# Antibody Fv edits against an actinomycete acyl carrier protein

An arginine stood out on the helical face of the target, an acyl carrier protein from Actinomycetes. Set among exposed hydrophobic residues, it offered the starting antibody both a long side chain to lie against and hydrogen bonds for the backbone of CDR-H3.

Target sequence: MSADRPDSGVDLIADILADLLDLESEQVTADTPLTAIDGWDSVNALRVLVYLERSSGASVDYERFTAATTVADLAALVAPVPANEGPVR

Starting Fv: VH: QVQLVQSGAEVKKPGASVKVSCKASGYNFTRYLINWVRQATGQGLEWMGWILPISGDTGYAQKFQGRVTMTRNTSISTAYMELSSLRSEDTAVYYCARRELYTPGPYFDYWGQGTTVTVSS VL: QSVLTQPPSVSAAPGQKVTISCSGSSSNIGSSGVSWYQQLPGTAPKLLIYDNNKRPSGIPDRFSGSKSGTSATLGITGLQTGDEADYYCGTGDKSGSRKGVFGGGTKLTVL

Predicted structure:
């Protein structure tokens, strides 16, 4: 129930990691530490950052990006509050 | 327009060091790698290494490990390559090149004009 | 002795077509995208092809690229005298696409 709601950003990050790092997107969860991801290093982190910026069209705060330690932390950089998924009243 | 403009030609004696600069303009300097590639007269391209301008991290070709130092100053969008203990076989044109990271394969989409370094006694 | 093997030279007449090969291994071409560079005499290299077969803006479609297994090919049709240059293939390696690797280069002569 709760796992389905806020994680569209995690699915996006998982797809990016699969695309850039040849990972299975199903292997990635919100709690996955970035350092546990095969191929995660400073260069590939920058590739993810650039991919996020270009796919979203918006600049990503580098300090927030480097402070990220989990996939959920990355998702928070790109997961806006969607207007079409607003709270059901 | 993306440009990489390098410092001028250098003449050095064996045992000296040289530092070549590469000033970037027309793009976000922190969002691409800068690579250094050299070419001796009549020879092919030889990759030397990369620098990640946002962090200062580097990776050097094994051949140059211990002799090359790559640095940058992000406030002026400039990368540097310093090669020490010069020998006559280091005579070459030294290029900086921007490396695109967005796709899985590396490629160098913009190149500096080259800096000729001549090492002679 | 280059990790990527190219023929040292090729030649053809204006208007003809030519191909330039680049042979590597599973650890480079087999696992990373291939790029091609043109170096006109006295100038810096210029990107012609990236990611095996894609052209940057401004490169005419008479330049083409392909990759099969551990080999890549640059094709040039409608040869012009201004195409006389050295051509290099390049790629990364398995260890995260950070290393640059170049072929030995091919001198194209247009006769």
């Amino acid at each position: 129930m709760s796992a389905d709601r806020p994680d569209s950003g995690v699915d996006l990050i998982a797809d990016i990691l699969a695309d850039l790092l040849d990972l299975e997107s199903e292997q990635v969860t919100a709690d996955t530490p970035l350092t546990a991801i095969d191929g995660w290093d400073s260069v590939n982190a920058l590739r993810v950052l650039v991919y996020l910026e270009r796919s979203s069209g918006a600049s990503v705060d580098y300090e927030r990006f480097t402070a990220a330690t989990t996939v959920a932390d990355l998702a928070a950089l790109v997961a806006p509050v969607p207007a079409n998924e607003g709270p059901v009243r | 327009q993306v440009q990489l403009v390098q410092s001028g030609a250098e003449v050095k004696k064996p045992g000296a060091s040289v530092k070549v600069s590469c000033k970037a303009s027309g793009y976000n300097f922190t969002r691409y790698l800068i690579n250094w590639v050299r070419q001796a007269t009549g020879q092919g391209l030889e990759w030397m290494g990369w620098i990640l301008p946002i962090s200062g991290d580097t990776g050097y070709a094994q051949k140059f490990q211990g002799r090359v130092t790559m640095t940058r100053n992000t406030s002026i969008s400039t990368a540097y390559m310093e090669l020490s203990s010069l020998r006559s076989e280091d005579t070459a044109v030294y290029y900086c090149a921007r490396r695109e990271l967005y796709t899985p394969g590396p490629y160098f989409d913009y190149w500096g004009q080259g800096t000729t370094v001549t090492v002679s006694s | 002795q280059s990790v990527l093997t190219q023929p040292p030279s090729v030649s053809a007449a204006p208007g003809q077509k030519v191909t330039i090969s680049c042979s590597g291994s599973s650890s480079n071409i087999g696992s990373s995208g291939v790029s091609w560079y043109q170096q006109l005499p006295g100038t810096a290299p210029k990107l012609l092809i990236y990611d095996n077969n894609k052209r940057p803006s401004g490169i005419p479609d008479r330049f083409s690229g392909s990759k099969s297994g551990t080999s890549a090919t640059l094709g040039i049709t409608g040869l012009q005298t201004g195409d006389e240059a050295d051509y290099y293939c390049g790629t990364g390696d398995k260890s995260g696409s950070r290393k640059g690797v170049f072929g030995g280069g091919t001198k194209l002569t247009v006769l």

All structures and outcomes here were computed, and no affinity was measured. The prefixes H: and L: mark the heavy and light chains, and unprefixed residues belong to the target. Numbering is sequential along each chain and follows no antibody scheme. Each trial was built on and compared with the best design so far, called the parent sequence.

## Trial 1: H:L101Y/L:R98L

With H:L101Y/L:R98L, predicted binding was greatly reduced, and both edits were dropped. H:Leu101 in CDR-H3 had rested against Leu46 and Arg47, with a backbone hydrogen bond to the latter. L:Arg98 in CDR-L3 had touched Val43 and formed a salt bridge with Asp41. The variant could not be placed reliably, so the added bulk, the lost charge or both may have been responsible.

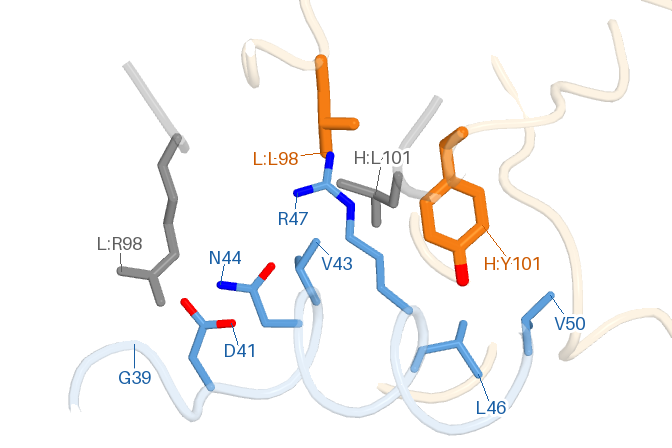
H:L101Y/L:R98L near Asp41, Val43, Leu46 and Arg47, with old side chains gray, new ones orange and target residues blue. These views use one predicted model apiece and draw its polar contacts as dashes; a bond that most other predictions lack is treated as absent in the text.

## Trial 2: H:D57H

H:D57H made the modelled interaction much weaker and was discarded. In CDR-H2, H:Asp57 had sat against Ser42 and hydrogen-bonded to it. No dependable pose emerged for histidine, whose ring may be a poor substitute for a compact carboxylate.

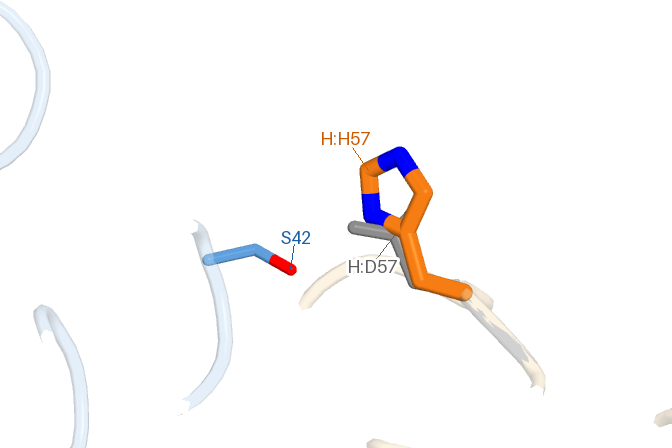
H:D57H beside Ser42, with the variant laid onto the earlier pose.

## Trial 3: H:R31K

Predicted affinity decreased with H:R31K, so arginine stayed. H:Arg31 in CDR-H1 had lain across Val50 and Glu53, forming a salt bridge with the glutamate. Lysine kept the bridge but lost the packing, although H:Leu52 gained contact with Val43. Charge alone apparently could not replace arginine's reach and broad guanidinium group.

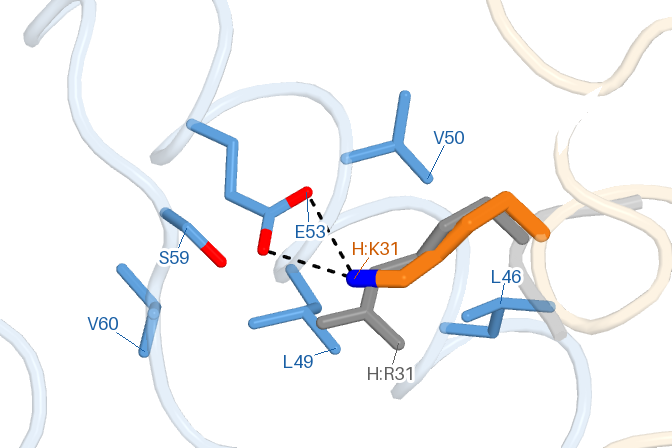
H:R31K near Leu49, Val50, Glu53 and Val60.

## Trial 4: H:D57K

H:D57K sharply reduced predicted binding and was not kept. The edit replaced the partner of Ser42 with a long, positive side chain, and the complex had no trustworthy pose. Together with the histidine result, this suggested a preference for a short hydrogen-bond acceptor.

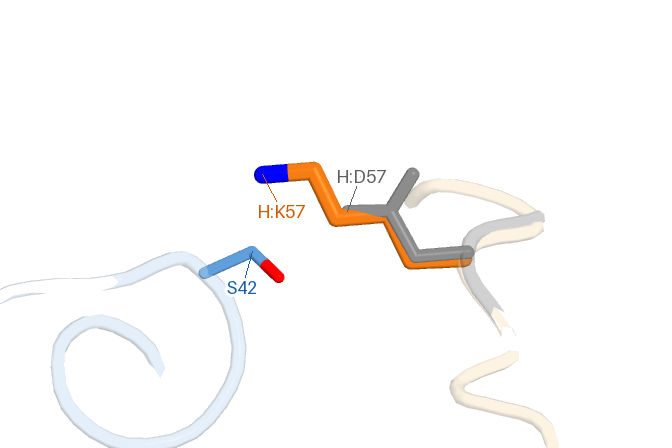
H:D57K beside Ser42, with the variant superimposed on the earlier pose.

## Trial 5: H:L52I

The modelled interaction got stronger with H:L52I, which entered the parent sequence. This CDR-H2 residue still touched Ser42 but exchanged Leu46 for Val43, while H:Tyr102 lost contact with Val50. Isoleucine branches closer to the backbone, which may have fitted better around Val43, already met by H:Leu33 and H:Trp50.

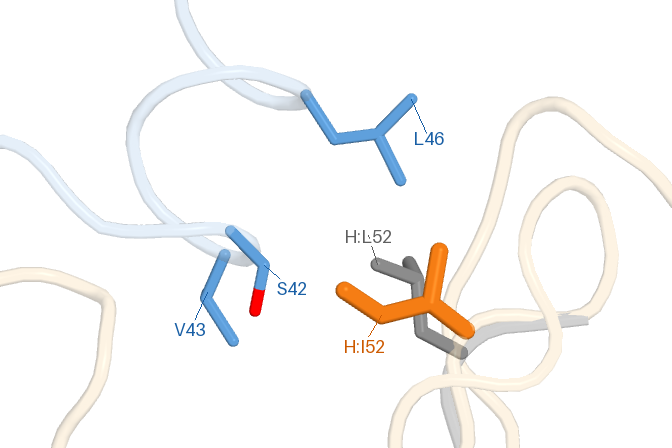
H:L52I among Ser42, Val43 and Leu46.

## Trial 6: H:R31G

H:R31G caused a large decrease in predicted affinity and was rejected. In this parent sequence, H:Arg31 also hydrogen-bonded to the Val60 backbone, besides its packing and Glu53 salt bridge. Glycine had no side chain for these roles and may have loosened the loop, though no reliable structure showed this.

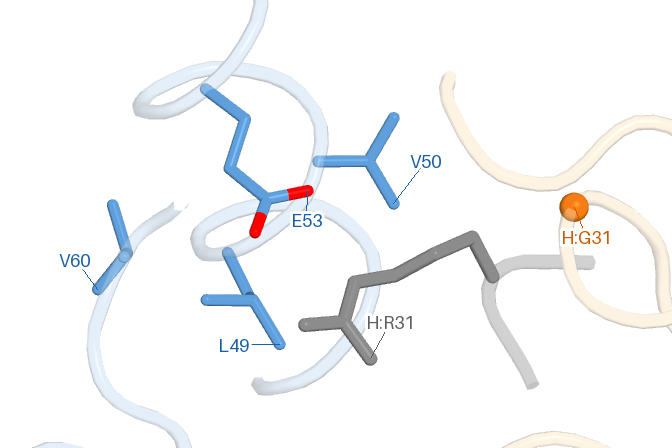
H:R31G near Val50, Glu53 and Val60.

## Trial 7: H:Y102L/H:T103Q

Predicted binding was improved by H:Y102L/H:T103Q, and both CDR-H3 edits were carried forward. H:Tyr102 had contacted Tyr51 and Arg54, and leucine kept both while adding Val50. H:Gln103 preserved threonine's backbone hydrogen bond to Arg47. A smaller aliphatic side chain may have nestled better against the helix, but neither edit was tested alone.

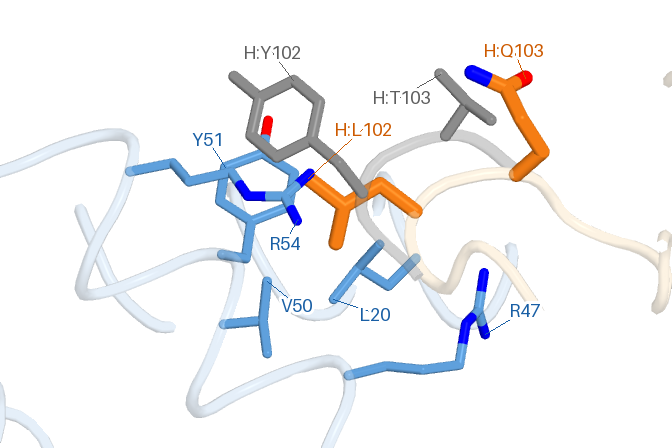
H:Y102L/H:T103Q beside Arg47, Val50, Tyr51 and Arg54.

## Trial 8: H:R31F/H:I54Y

After H:R31F/H:I54Y, the modelled interaction was far weaker, and the parent sequence stood. Phenylalanine could not reproduce the salt bridge from H:Arg31 to Glu53, while tyrosine enlarged the CDR-H2 residue that had leaned on Tyr62. Lost charge pairing and crowding were both plausible, but the pose was uncertain and their effects could not be separated.

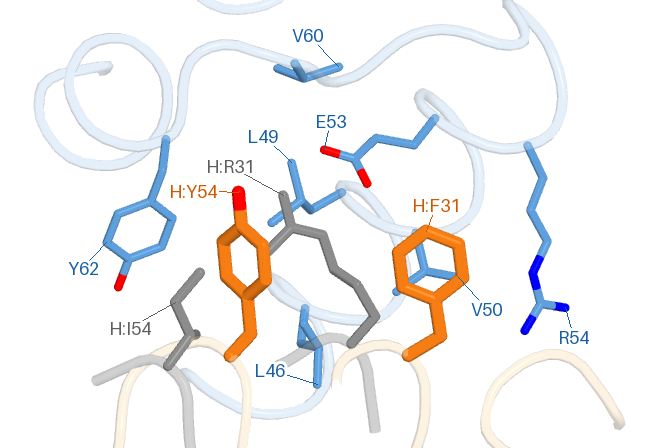
H:R31F/H:I54Y near Val50, Glu53 and Tyr62.

## Trial 9: H:I52L

The reversion H:I52L decreased predicted affinity, so isoleucine was retained. Leucine kept Ser42 but moved back from Val43 to Leu46, and the backbone bond between H:Gln103 and Arg47 disappeared. The preference for isoleucine thus held with a changed CDR-H3, pointing to shape, since the two side chains are equal in size.

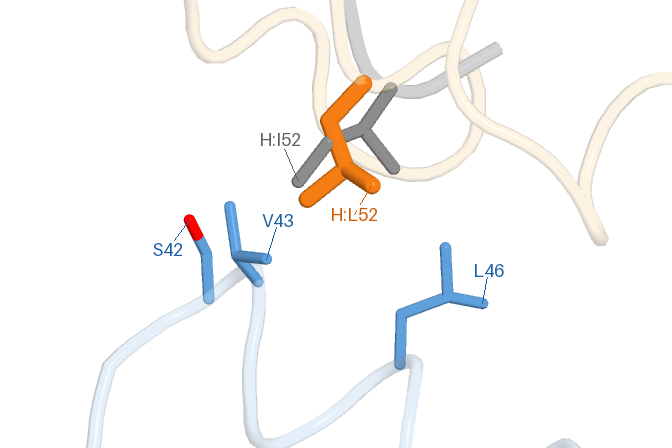
H:I52L among Ser42, Val43 and Leu46.

## Trial 10: H:R31G

Tried in the newer parent sequence, H:R31G again reduced predicted binding severely and was dropped. It removed the side chain that covered Val50 and paired with Glu53, leaving no credible pose. The CDR-H3 edits evidently did not make arginine dispensable.

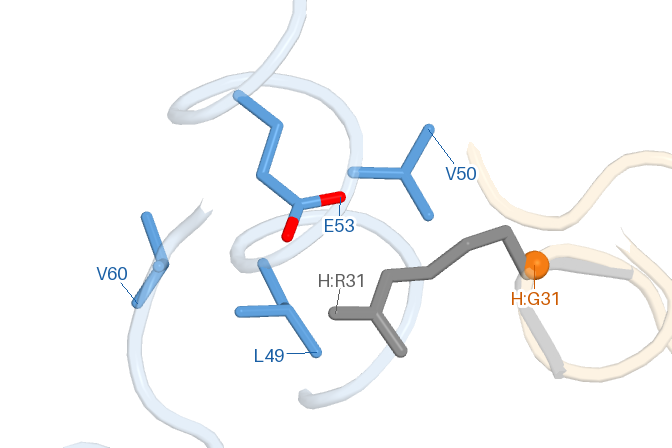
H:R31G near Val50 and Glu53, with the variant overlaid on the earlier pose.

## Trial 11: H:Y32W

H:Y32W weakened the modelled interaction and was set aside. H:Tyr32 in CDR-H1 had hydrogen-bonded to Arg54, whereas tryptophan only lay against it. L:Arg98 gained contact with Asp41 and H:Arg99 no longer sat near the like-charged Arg47, but H:Gln103 lost its backbone bond. The larger ring probably could not make up for tyrosine's hydroxyl.

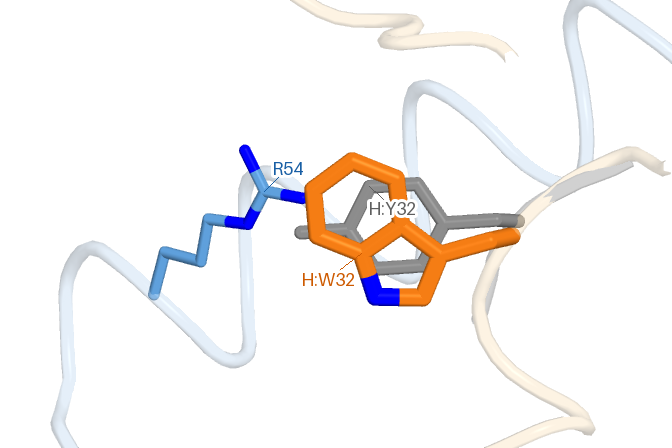
H:Y32W beside Arg54.

## Trial 12: H:S55V

Predicted affinity decreased with H:S55V, and serine remained. Both side chains only grazed Tyr62 from CDR-H2. The bond from H:Gln103 to Arg47 was lost elsewhere, but the local contacts did not explain the result.

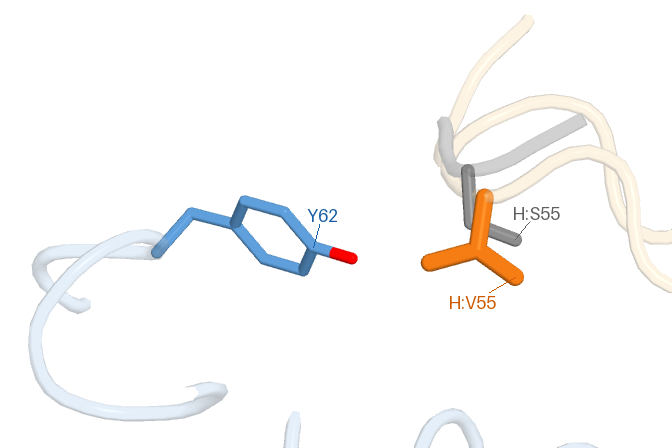
H:S55V beside Tyr62.

## Trial 13: L:R98H

L:R98H increased predicted affinity and joined the parent sequence. By this stage, L:Arg98 had lost its original salt bridge and made no consistent target contact. Histidine hydrogen-bonded to Asp41 and sat against both Asp41 and Val43. Its shorter, less flexible side chain may have held this position more readily, outweighing the loss of the H:Gln103 backbone bond.

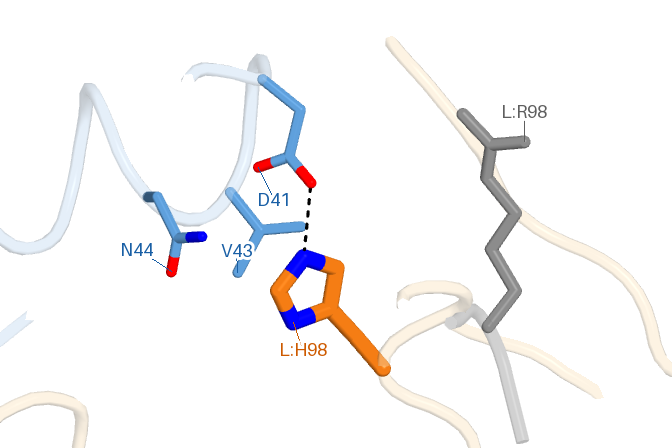
L:R98H near Asp41, Val43 and Asn44, with the old binder laid onto the new pose.

## Trial 14: H:R99G/L:H98F

With H:R99G/L:H98F, the modelled interaction got much weaker, and neither edit was kept. Phenylalanine touched Val43 and Arg47 but gave up histidine's hydrogen bond and packing at Asp41. Glycine removed a CDR-H3 positive charge near Arg47, while H:Leu33 lost Val43 and H:Leu102 gained Arg47. Any relief from repulsion was perhaps outweighed by the missing polar contact or a more flexible loop.

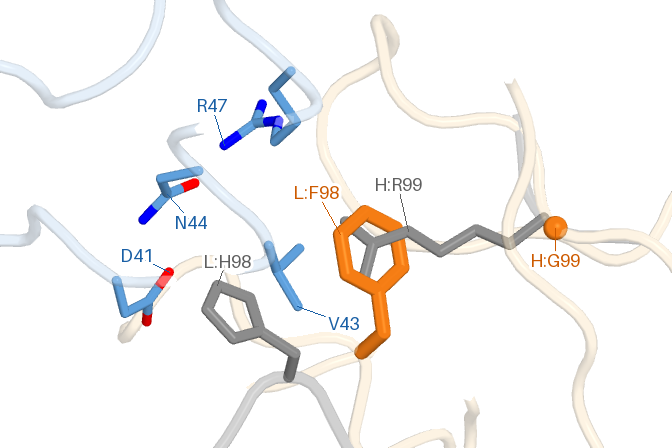
H:R99G/L:H98F near Asp41, Val43 and Arg47.

## Trial 15: H:R31H

Predicted binding was greatly reduced by H:R31H, so arginine stayed. Histidine still touched Val50 and Glu53, but a hydrogen bond replaced the salt bridge, and arginine's contacts with Leu49 and the Val60 backbone vanished. H:Leu102 gained Arg47, and H:Arg99 was no longer close to it. Histidine was probably too short and too weakly charged for this position.

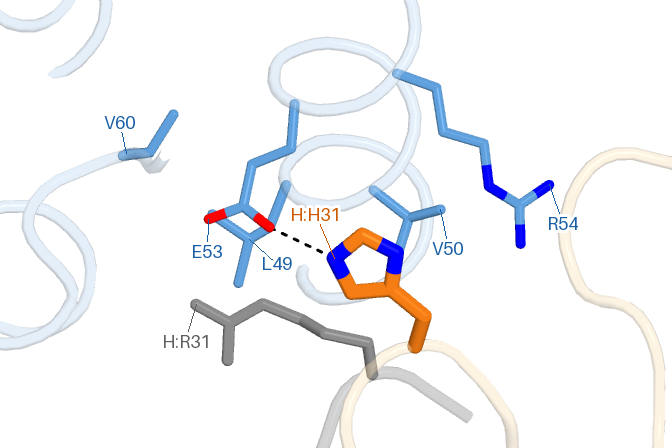
H:R31H near Leu49, Val50, Glu53 and Val60.

## Trial 16: H:L101W

H:L101W decreased predicted affinity and was not adopted. Tryptophan kept leucine's contacts with Leu46 and Arg47, including the backbone bond, and added Val43. H:Leu102 also reached Arg47, and the close approach of H:Arg99 to that residue disappeared. These seemingly favorable changes did not explain the outcome, though the large ring may have strained the fit.

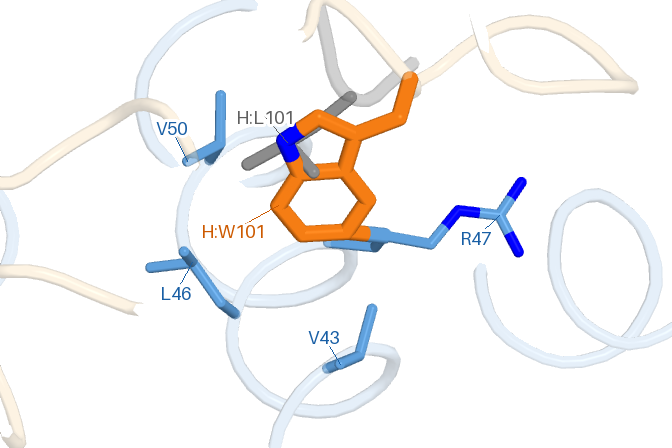
H:L101W among Val43, Leu46, Arg47 and Val50.

## The design carrying H:L52I/H:Y102L/H:T103Q/L:R98H

The best design came from trial 13. Its predicted binding was greatly improved over the start, and its interface was modelled with confidence.

Final Fv: VH: QVQLVQSGAEVKKPGASVKVSCKASGYNFTRYLINWVRQATGQGLEWMGWIIPISGDTGYAQKFQGRVTMTRNTSISTAYMELSSLRSEDTAVYYCARRELLQPGPYFDYWGQGTTVTVSS VL: QSVLTQPPSVSAAPGQKVTISCSGSSSNIGSSGVSWYQQLPGTAPKLLIYDNNKRPSGIPDRFSGSKSGTSATLGITGLQTGDEADYYCGTGDKSGSHKGVFGGGTKLTVL

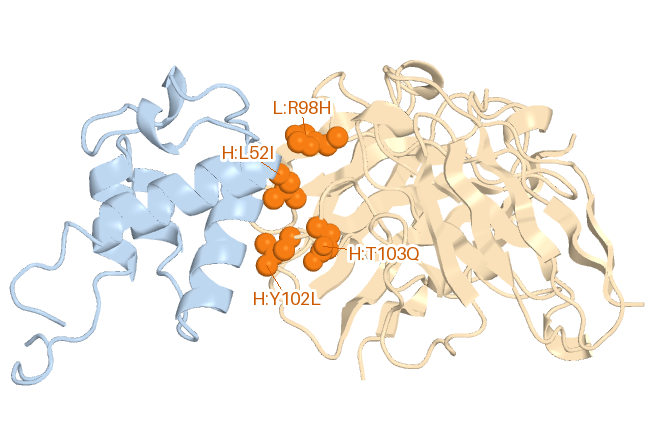
The whole final complex, with the target pale blue, the binder pale orange and side chains that differ from the start as orange spheres.

## What the predictions favored

The predictions favored a hydrophobic center with carefully sized side chains. H:Leu33, H:Trp50 and the β-branched H:Ile52 gathered around Val43. H:Leu101 covered Leu46 and Arg47 and bonded to Arg47 through the backbone. H:Leu102, introduced together with H:Gln103, spanned Val50, Tyr51 and Arg54, while H:Ile54 met Tyr62.

Around that center, they favored specific polar partners: arginine at H:31 for Glu53 and its neighbors, aspartate at H:57 for Ser42, and histidine at L:98 for Asp41. Arg54 took a hydrogen bond from H:Tyr32 and a salt bridge from H:Glu100, which was never varied.

The predictions argued against replacing H:Arg31, even with lysine, and against histidine or lysine at H:57, leucine at H:52 and valine at H:55. They also disfavored added aromatic bulk: tryptophan at H:32 or H:101 weakened the modelled interaction even where it made new contacts.